Editing a nanobody against a VapC family toxin

The target is a VapC family toxin from a type II toxin-antitoxin system of Mycobacteriales, and the sequence used may cover just one domain. Its binding site combines exposed hydrophobic side chains with many acidic ones, spread over helices, loops and a strand. The binder is a 125-residue nanobody.

Target sequence: MGSNGLLDTSVLFSLDEIDPDELPDSWSISAITLAEIQAGPAAAKDPVEVARRANQAHVISELVDCIPFDARAAHAYAVIYAAVIQSGRKPARRAFDLLIASCAMAEGLDLYTRNPADFRGLEELIRIVAI

Starting nanobody: QVQLVESGGGSVQAGGSLRLSCVASGDTRRIISYGWFRQAPGKEREGVAALDLIIDKTYYADSVKGRFTVSLDNAKNTVYLQMNSLKPEDTALYYCAAARNILGRDIYESKVDYWGQGTQVTVSA

Co-folded model of the target and the binder:
């Protein structure tokens, strides 16, 4: 098996814009990303977008492997939180991103993102792949 | 762990139609894309059509746009290729493909994880 990675929410929402060769050979999402997707229909402003987001959430939940946020991820979060503080940044502003990174760290997965700046300071802890 | 079985190939005169079927079985939960590829004698295999399930889009090679349609019946785990207005240059061995990744607008063969055995389509002038 070739490369294996965790896609953050930004990559998942941009799959139609990404060259497939930039994606890992296999990938999963975290439960945090799944939660963001499941919340999407309620945040939509019109019925067409509600339906589109509901369909997207359904397809992703059926087809995509989901990494839970469990106690191992919670332990990883402590390390990640400390690294963010040490870098001079406020963890609360990036809470969902840090929980996603915690899942990646706990599972030893590379983290694929369109927004590597959101993970600045974590490069010694997890491999961040900008695509 | 995924098996793909094609059917529906055959011989037809130019201008005719055929519908290929591909039944997917096994652990199909992680299949994100299905596609059809073809290989004409003496040529390299080329992507014909793809269906990316997460994106909910279909893609086609330029040579078949407007004539071929790919679709999926989820209840039957069956992928179809409807081929209309067939031309002699469509003569090829047609393969069903499945991938645990997106195939994209260029229908990347390198992303395919599972292949069918192929079904022959012959279009006579």
């Amino acid at each position: 098996m070739g490369s294996n990675g965790l896609l953050d929410t930004s990559v998942l929402f941009s799959l139609d814009e990404i060259d497939p060769d930039e994606l890992p050979d296999s990938w999963s999402i975290s439960a945090i990303t799944l939660a963001e997707i499941q919340a999407g229909p309620a945040a939509a402003k019109d019925p067409v977008e509600v339906a589109r987001r509901a369909n997207q959430a359904h397809v992703i939940s059926e087809l995509v492997d989901c990494i839970p946020f469990d106690a191992r991820a919670a332990h990883a979060y402590a390390v990640i939180y400390a690294a963010v503080i040490q870098s001079g940044r406020k963890p609360a502003r990036r809470a969902f991103d840090l929980l996603i990174a915690s899942c990646a760290m706990a599972e030893g997965l590379d983290l694929y993102t369109r927004n590597p700046a959101d993970f600045r300071g974590l490069e010694e802890l997890i491999r961040i792949v900008a695509i | 762990q995924v098996q793909l079985v094609e059917s529906g190939g055959g011989s037809v005169q130019a201008g005719g139609s055929l519908r290929l079927s591909c039944v997917a079985s096994g652990d199909t939960r992680r299949i994100i894309s299905y596609g059809w590829f073809r290989q004409a004698p003496g040529k390299e295999r080329e992507g014909v059509a793809a269906l990316d399930l997460i994106i909910d889009k279909t893609y086609y090679a330029d040579s078949v746009k407007g004539r071929f349609t790919v679709s999926l019946d989820n209840a039957k785990n069956t992928v179809y290729l409807q081929m209309n207005s067939l031309k002699p240059e469509d003569t090829a061995l047609y393969y069903c493909a499945a991938a645990r990744n997106i195939l994209g607008r260029d229908i990347y063969e390198s992303k395919v994880d599972y292949w069918g055995q192929g079904t022959q389509v012959t279009v006579s002038a």

All structures and binding outcomes here are computed, and none has been measured. Numbering is sequential along each chain and follows no antibody scheme. Target residues are labelled as such, and all others are the binder's. Each trial modifies the template, meaning the best design so far.

1. I55→S shortens a CDR2 side chain that rests on target L15 and D16. Modelled alone, this edit tends to leave binding unchanged. Serine makes no steady contact, while K57 now packs against target D16, so the isoleucine appears dispensable. The starting design remains the template.

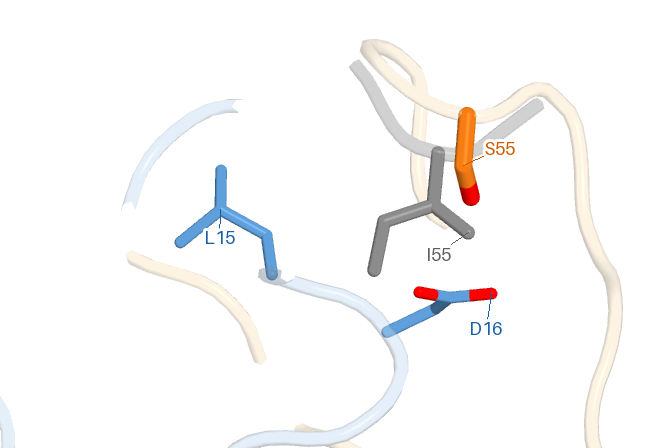
I55→S beside target L15 and D16, with the old side chain gray, the new one orange and target residues blue. Only one of the repeated predictions is pictured each time, with dashes for its possible hydrogen bonds; the text counts only contacts that most of the models share.

2. N101→F replaces a CDR3 asparagine that hydrogen-bonds to target W27 and the backbone of target P24. The variant is predicted to be a far poorer binder than the template. No reliable pose emerges, probably because the ring is too bulky here and cannot form those bonds.

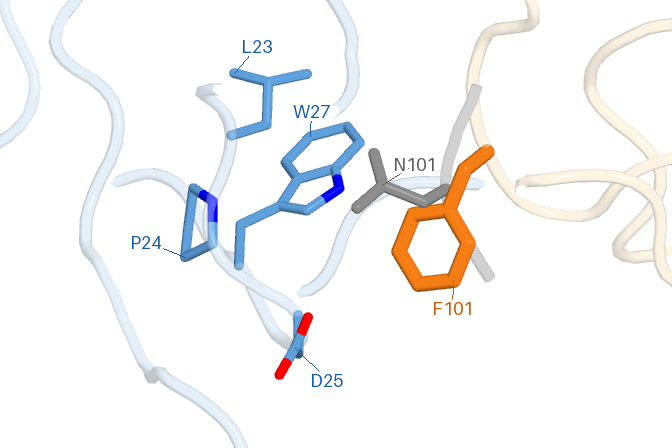
N101→F near target P24, D25 and W27.

3. I55→S/D106→R/E109→P again removes the packing on target L15 and D16, and replaces two acidic CDR3 residues that have no steady contact. When these edits are modelled, the complex is stabilized, and they enter the template. None of the new residues holds a contact. K111 gains a salt bridge to target D25 but loses its backbone bond to target P20, and Y108 releases target D19 and P20. A more positive binder plausibly suits this acidic site, though neither CDR3 edit is isolated.

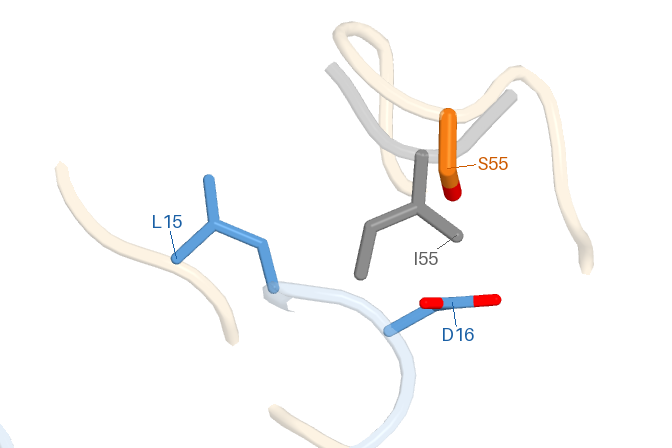
I55→S with target L15 and D16.

4. Consider I32→L, at a CDR1 position lying against target W27 and L63, which tends to worsen predicted binding. Leucine keeps both partners, and Y108 and K111 even regain contacts with target P20. The contacts do not explain the loss, although isoleucine's branching may fit better.

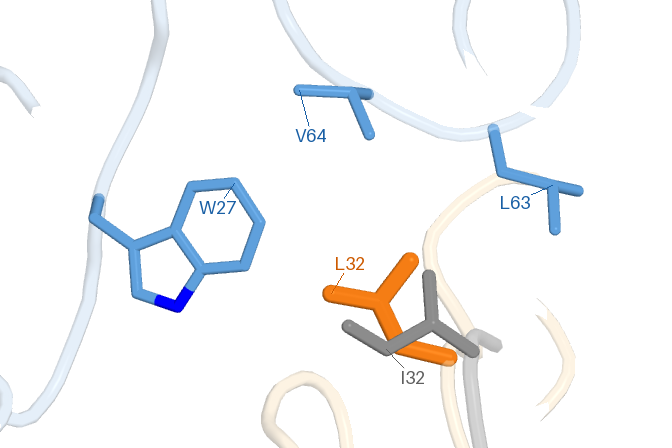
I32→L among target W27, L63 and V64.

5. R29→N/I102→K/K111→L alters three residues. R29 grazes target E62 and L63, I102 packs on target L15, P20 and L23, and K111 contacts target P20, L23 and D25. Predicted binding falls far below the template's. The model finds no dependable placement. Putting charge on a hydrophobic patch and removing a salt bridge are both plausible causes.

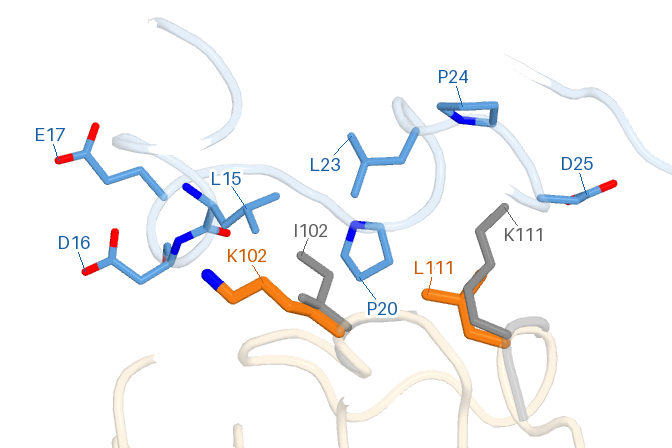
I102→K and K111→L laid onto the template's pose, near target L15, P20, L23 and D25.

6. D52→E lengthens a CDR2 side chain that has no steady contact. The modelled complex is stabilized, and this variant becomes the template. Glutamate makes no lasting contact either, and hydrogen bonds from S110 to target D21 and from K111 to the target L23 backbone disappear. The contacts leave the gain unexplained.

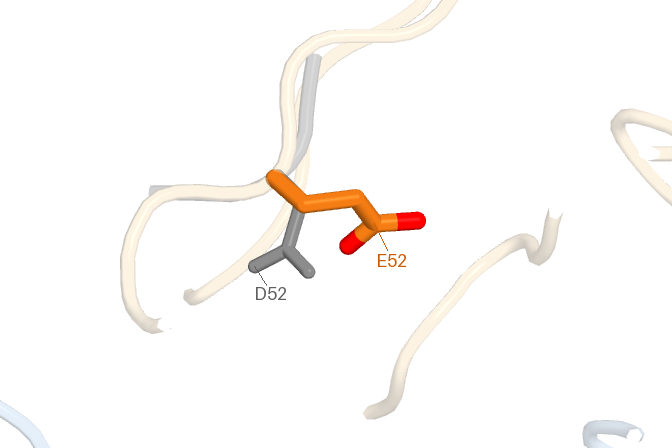
D52→E, with no target residue close enough to draw.

7. N101→T changes the asparagine that now bonds to target W27 and the backbone of target P24 and D25. This edit tends to leave predicted binding alone, so the template stands. Threonine keeps only the bond to target W27, while I54 gains packing on target L12. A small, neutral polar group seems sufficient here.

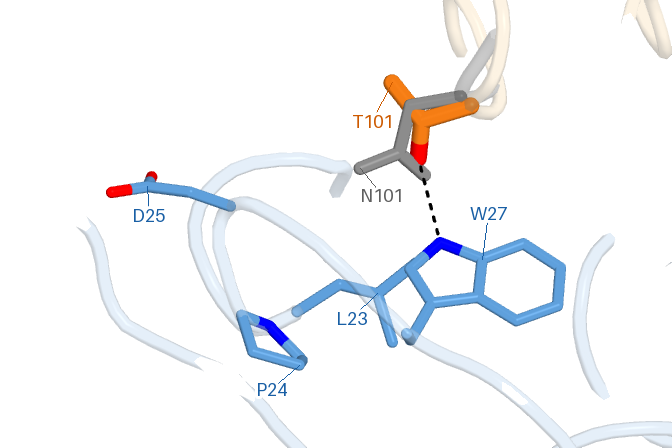
N101→T beside target P24, D25 and W27.

8. D56→Q/L103→I/R106→H replaces D56, which brushes target N55, L103, which brushes target P20, and R106, which has no steady partner. The result is predicted to bind better and becomes the template. Q56 packs on target N55 and hydrogen-bonds to it and to the target R52 backbone. I103 and H106 touch the target only lightly. Elsewhere, K57 packs on target D16, I102 reaches target I18, and R105 shifts its backbone bond from target D16 to E17. Glutamine's reach and ability to donate hydrogen bonds offer a likely reason, but its share cannot be separated.

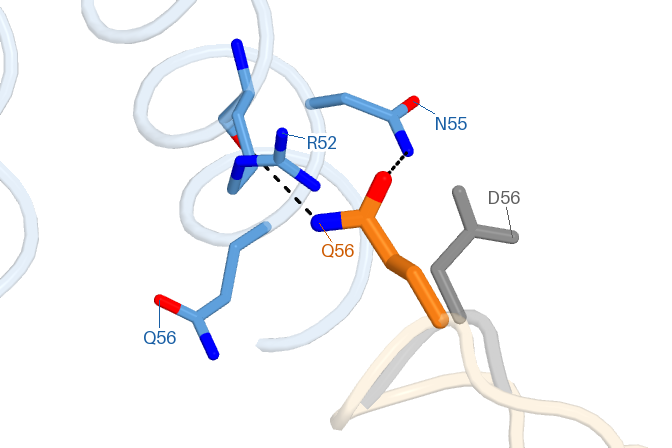
D56→Q with target R52, N55 and Q56.

9. R29→Y/R105→H/H106→A removes light contacts of R29 with target E62 and L63 and of H106 with target D19. It also replaces R105, which packs on target E17, bonds to its backbone and pairs with target D19. The modelled complex is strongly destabilized. None of the replacements engages the target steadily, and I102 leaves target I18. Losing R105 is the likeliest cause, though it is not tested separately here.

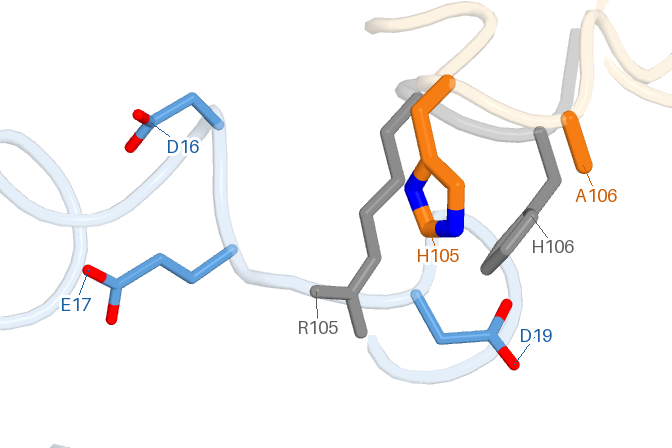
R105→H and H106→A near target D16, E17 and D19.

10. L53→Y/I54→P/Y59→D reworks CDR2. L53 rests on target L63, and Y59 grazes target D16. I54 packs on target L12, L15 and I60, with its backbone bonded to target Q56. Together the edits tend to worsen predicted binding greatly. No credible pose remains. Proline may distort the loop, tyrosine may crowd it, and aspartate may repel target D16.

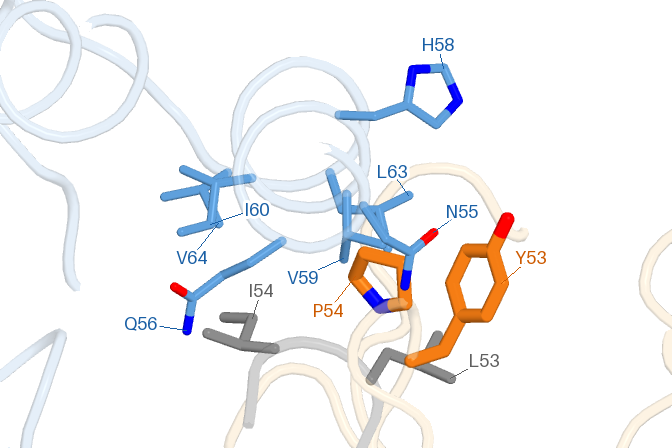
L53→Y and I54→P laid onto the template's pose, near target Q56, I60 and L63.

11. L53→F/Q56→W/K111→V replaces the residues that contact, respectively, target L63, target R52 and N55, and target P20 and D25. The variant is expected to be a much poorer binder than the template. Its placement is unreliable, perhaps because larger rings crowd CDR2 while valine forfeits the salt bridge.

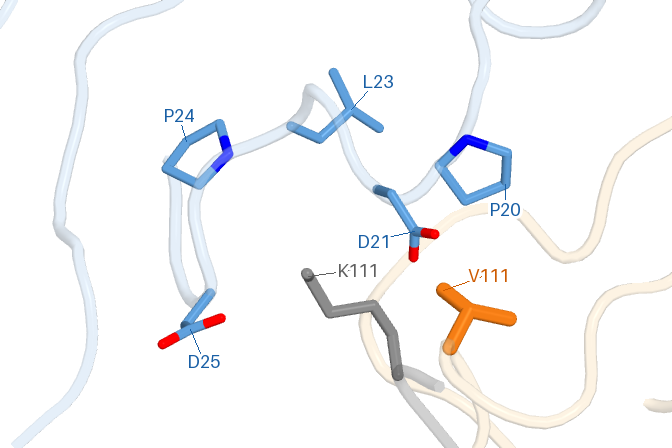
K111→V near target P20, L23 and D25.

12. I54→H changes only the residue lying against target L12, L15 and I60 and backbone-bonded to target Q56. When it is modelled, the complex is severely destabilized. No trustworthy pose is found, suggesting that a flat, polar ring cannot stand in for an aliphatic side chain on this patch.

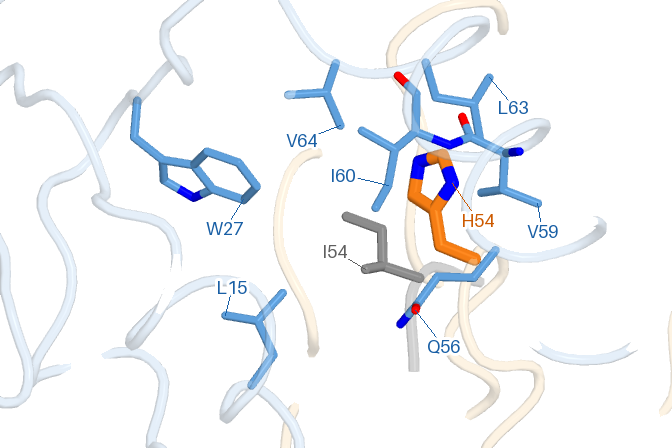
I54→H laid onto the template's pose, among target L15, W27, I60 and L63.

13. Consider G104→M, at a CDR3 position just brushing target P20, which tends to worsen predicted binding sharply. Methionine adds no firmer contact, while N101 loses its bond to the target D25 backbone, I102 leaves target I18, and R105 loses its salt bridge to target D19. Glycine probably permits the loop shape that positions these neighbours.

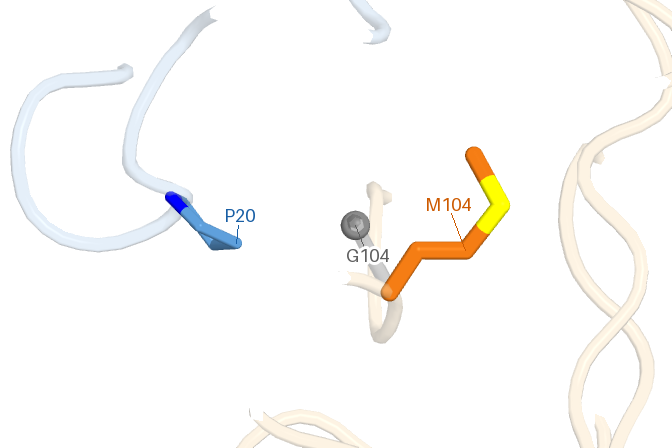
G104→M beside target P20.

14. R30→S removes a CDR1 arginine that packs and pairs with target D65. The variant is predicted to be a poorer binder than the template. Serine merely grazes target L63, and I102 leaves target I18, although I54 gains target W27. The lost salt bridge is the probable cost.

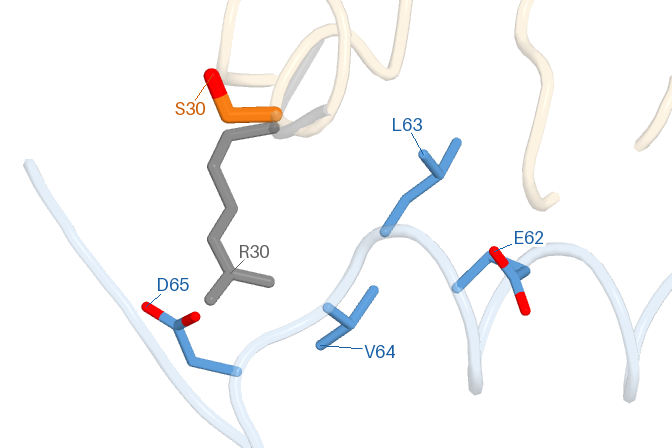
R30→S near target L63 and D65.

15. K111→F replaces the lysine that packs on target P20 and D25 and forms a salt bridge with the latter. The modelled complex is greatly destabilized. The ring lies on target P20 and D21, and I54 gains target W27, but N101, I102 and R105 lose contacts with target D25, I18 and E17, respectively. Hydrophobic packing apparently cannot replace the charge, consistent with the variants carrying leucine or valine here.

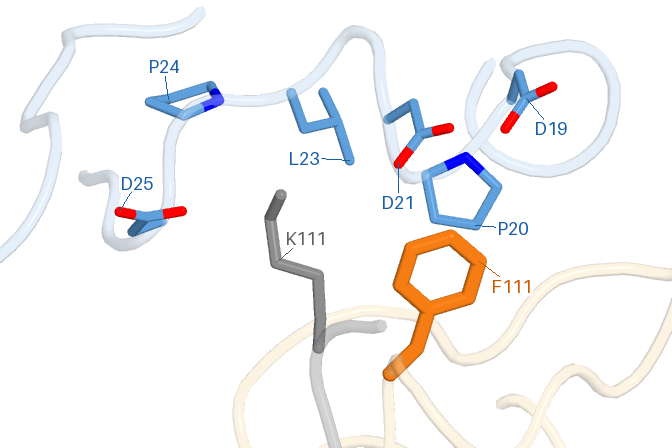
K111→F among target P20, D21 and D25.

16. R105→P replaces the arginine engaging target E17 and D19. This edit tends to weaken predicted binding by a wide margin. Proline only skims target I18 and P20, while I102 releases target I18 and S110 releases target D21. As with histidine, the long cationic side chain is probably missed, and proline may also bend the loop.

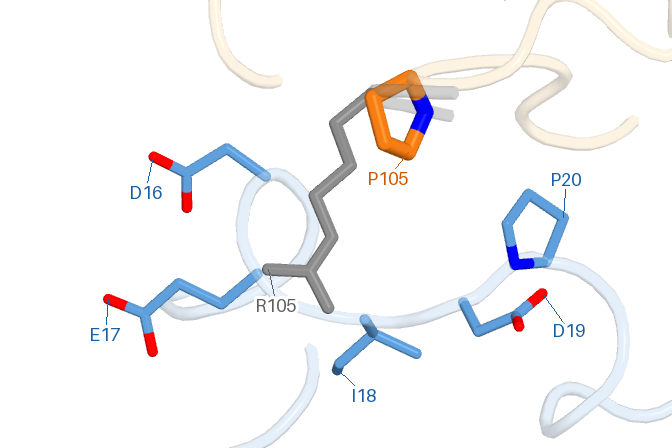
R105→P near target E17, I18, D19 and P20.

17. N101→E places an acid where asparagine bonds to target P24, D25 and W27. It is predicted to give a far poorer binder than the template. Glutamate holds no steady contact, R30 loses its salt bridge, and I32 leaves target W27 and L63. I54 gains target W27, while E52 presses against the like-charged target D16. Glutamate probably fails because it cannot donate hydrogen bonds to backbone carbonyls and sits near target D25.

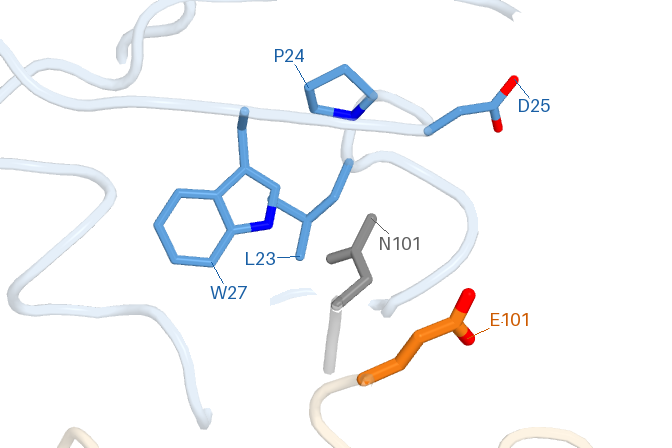
N101→E near target P24, D25 and W27.

The best design is the template from trial 8, which carries D52→E/I55→S/D56→Q/L103→I/D106→H/E109→P. It has a confidently modelled interface and is predicted to bind far better than the starting nanobody.

Final nanobody: QVQLVESGGGSVQAGGSLRLSCVASGDTRRIISYGWFRQAPGKEREGVAALELISQKTYYADSVKGRFTVSLDNAKNTVYLQMNSLKPEDTALYYCAAARNIIGRHIYPSKVDYWGQGTQVTVSA

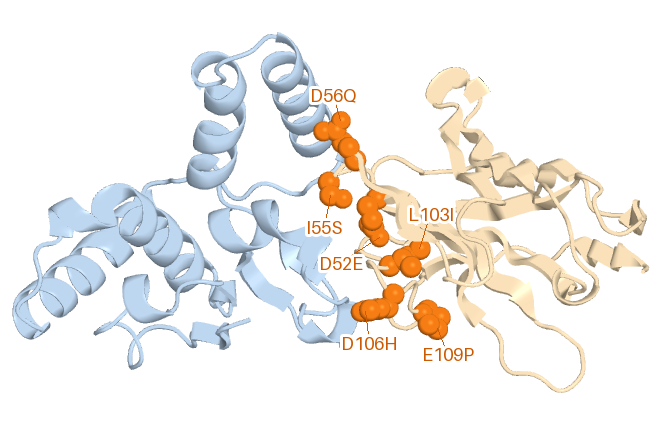
The final complex, with the target pale blue, the binder pale orange and side chains that differ from the start as orange spheres.

The predictions favor a binder with an aliphatic centre and a positively charged rim. I54 covers target L12, L15 and I60, and I32 meets target W27 and L63, where even leucine does worse. L53 on target L63 and I102 on target L15, I18, P20 and L23 extend this surface, though both are changed only in combinations. Around it, R30, R105 and K111 pair with target D65, D19 and D25, and the unedited K57 pairs with target D16. Position 101 suits a small, neutral hydrogen-bonding residue, either asparagine or threonine, and position 104 favors glycine. Glutamine at 56 accompanies a predicted gain, while position 55 tolerates serine. The models argue against a polar ring at 54, a large ring or an acid at 101, added bulk at 104, and giving up the salt bridges at 30, 105 or 111.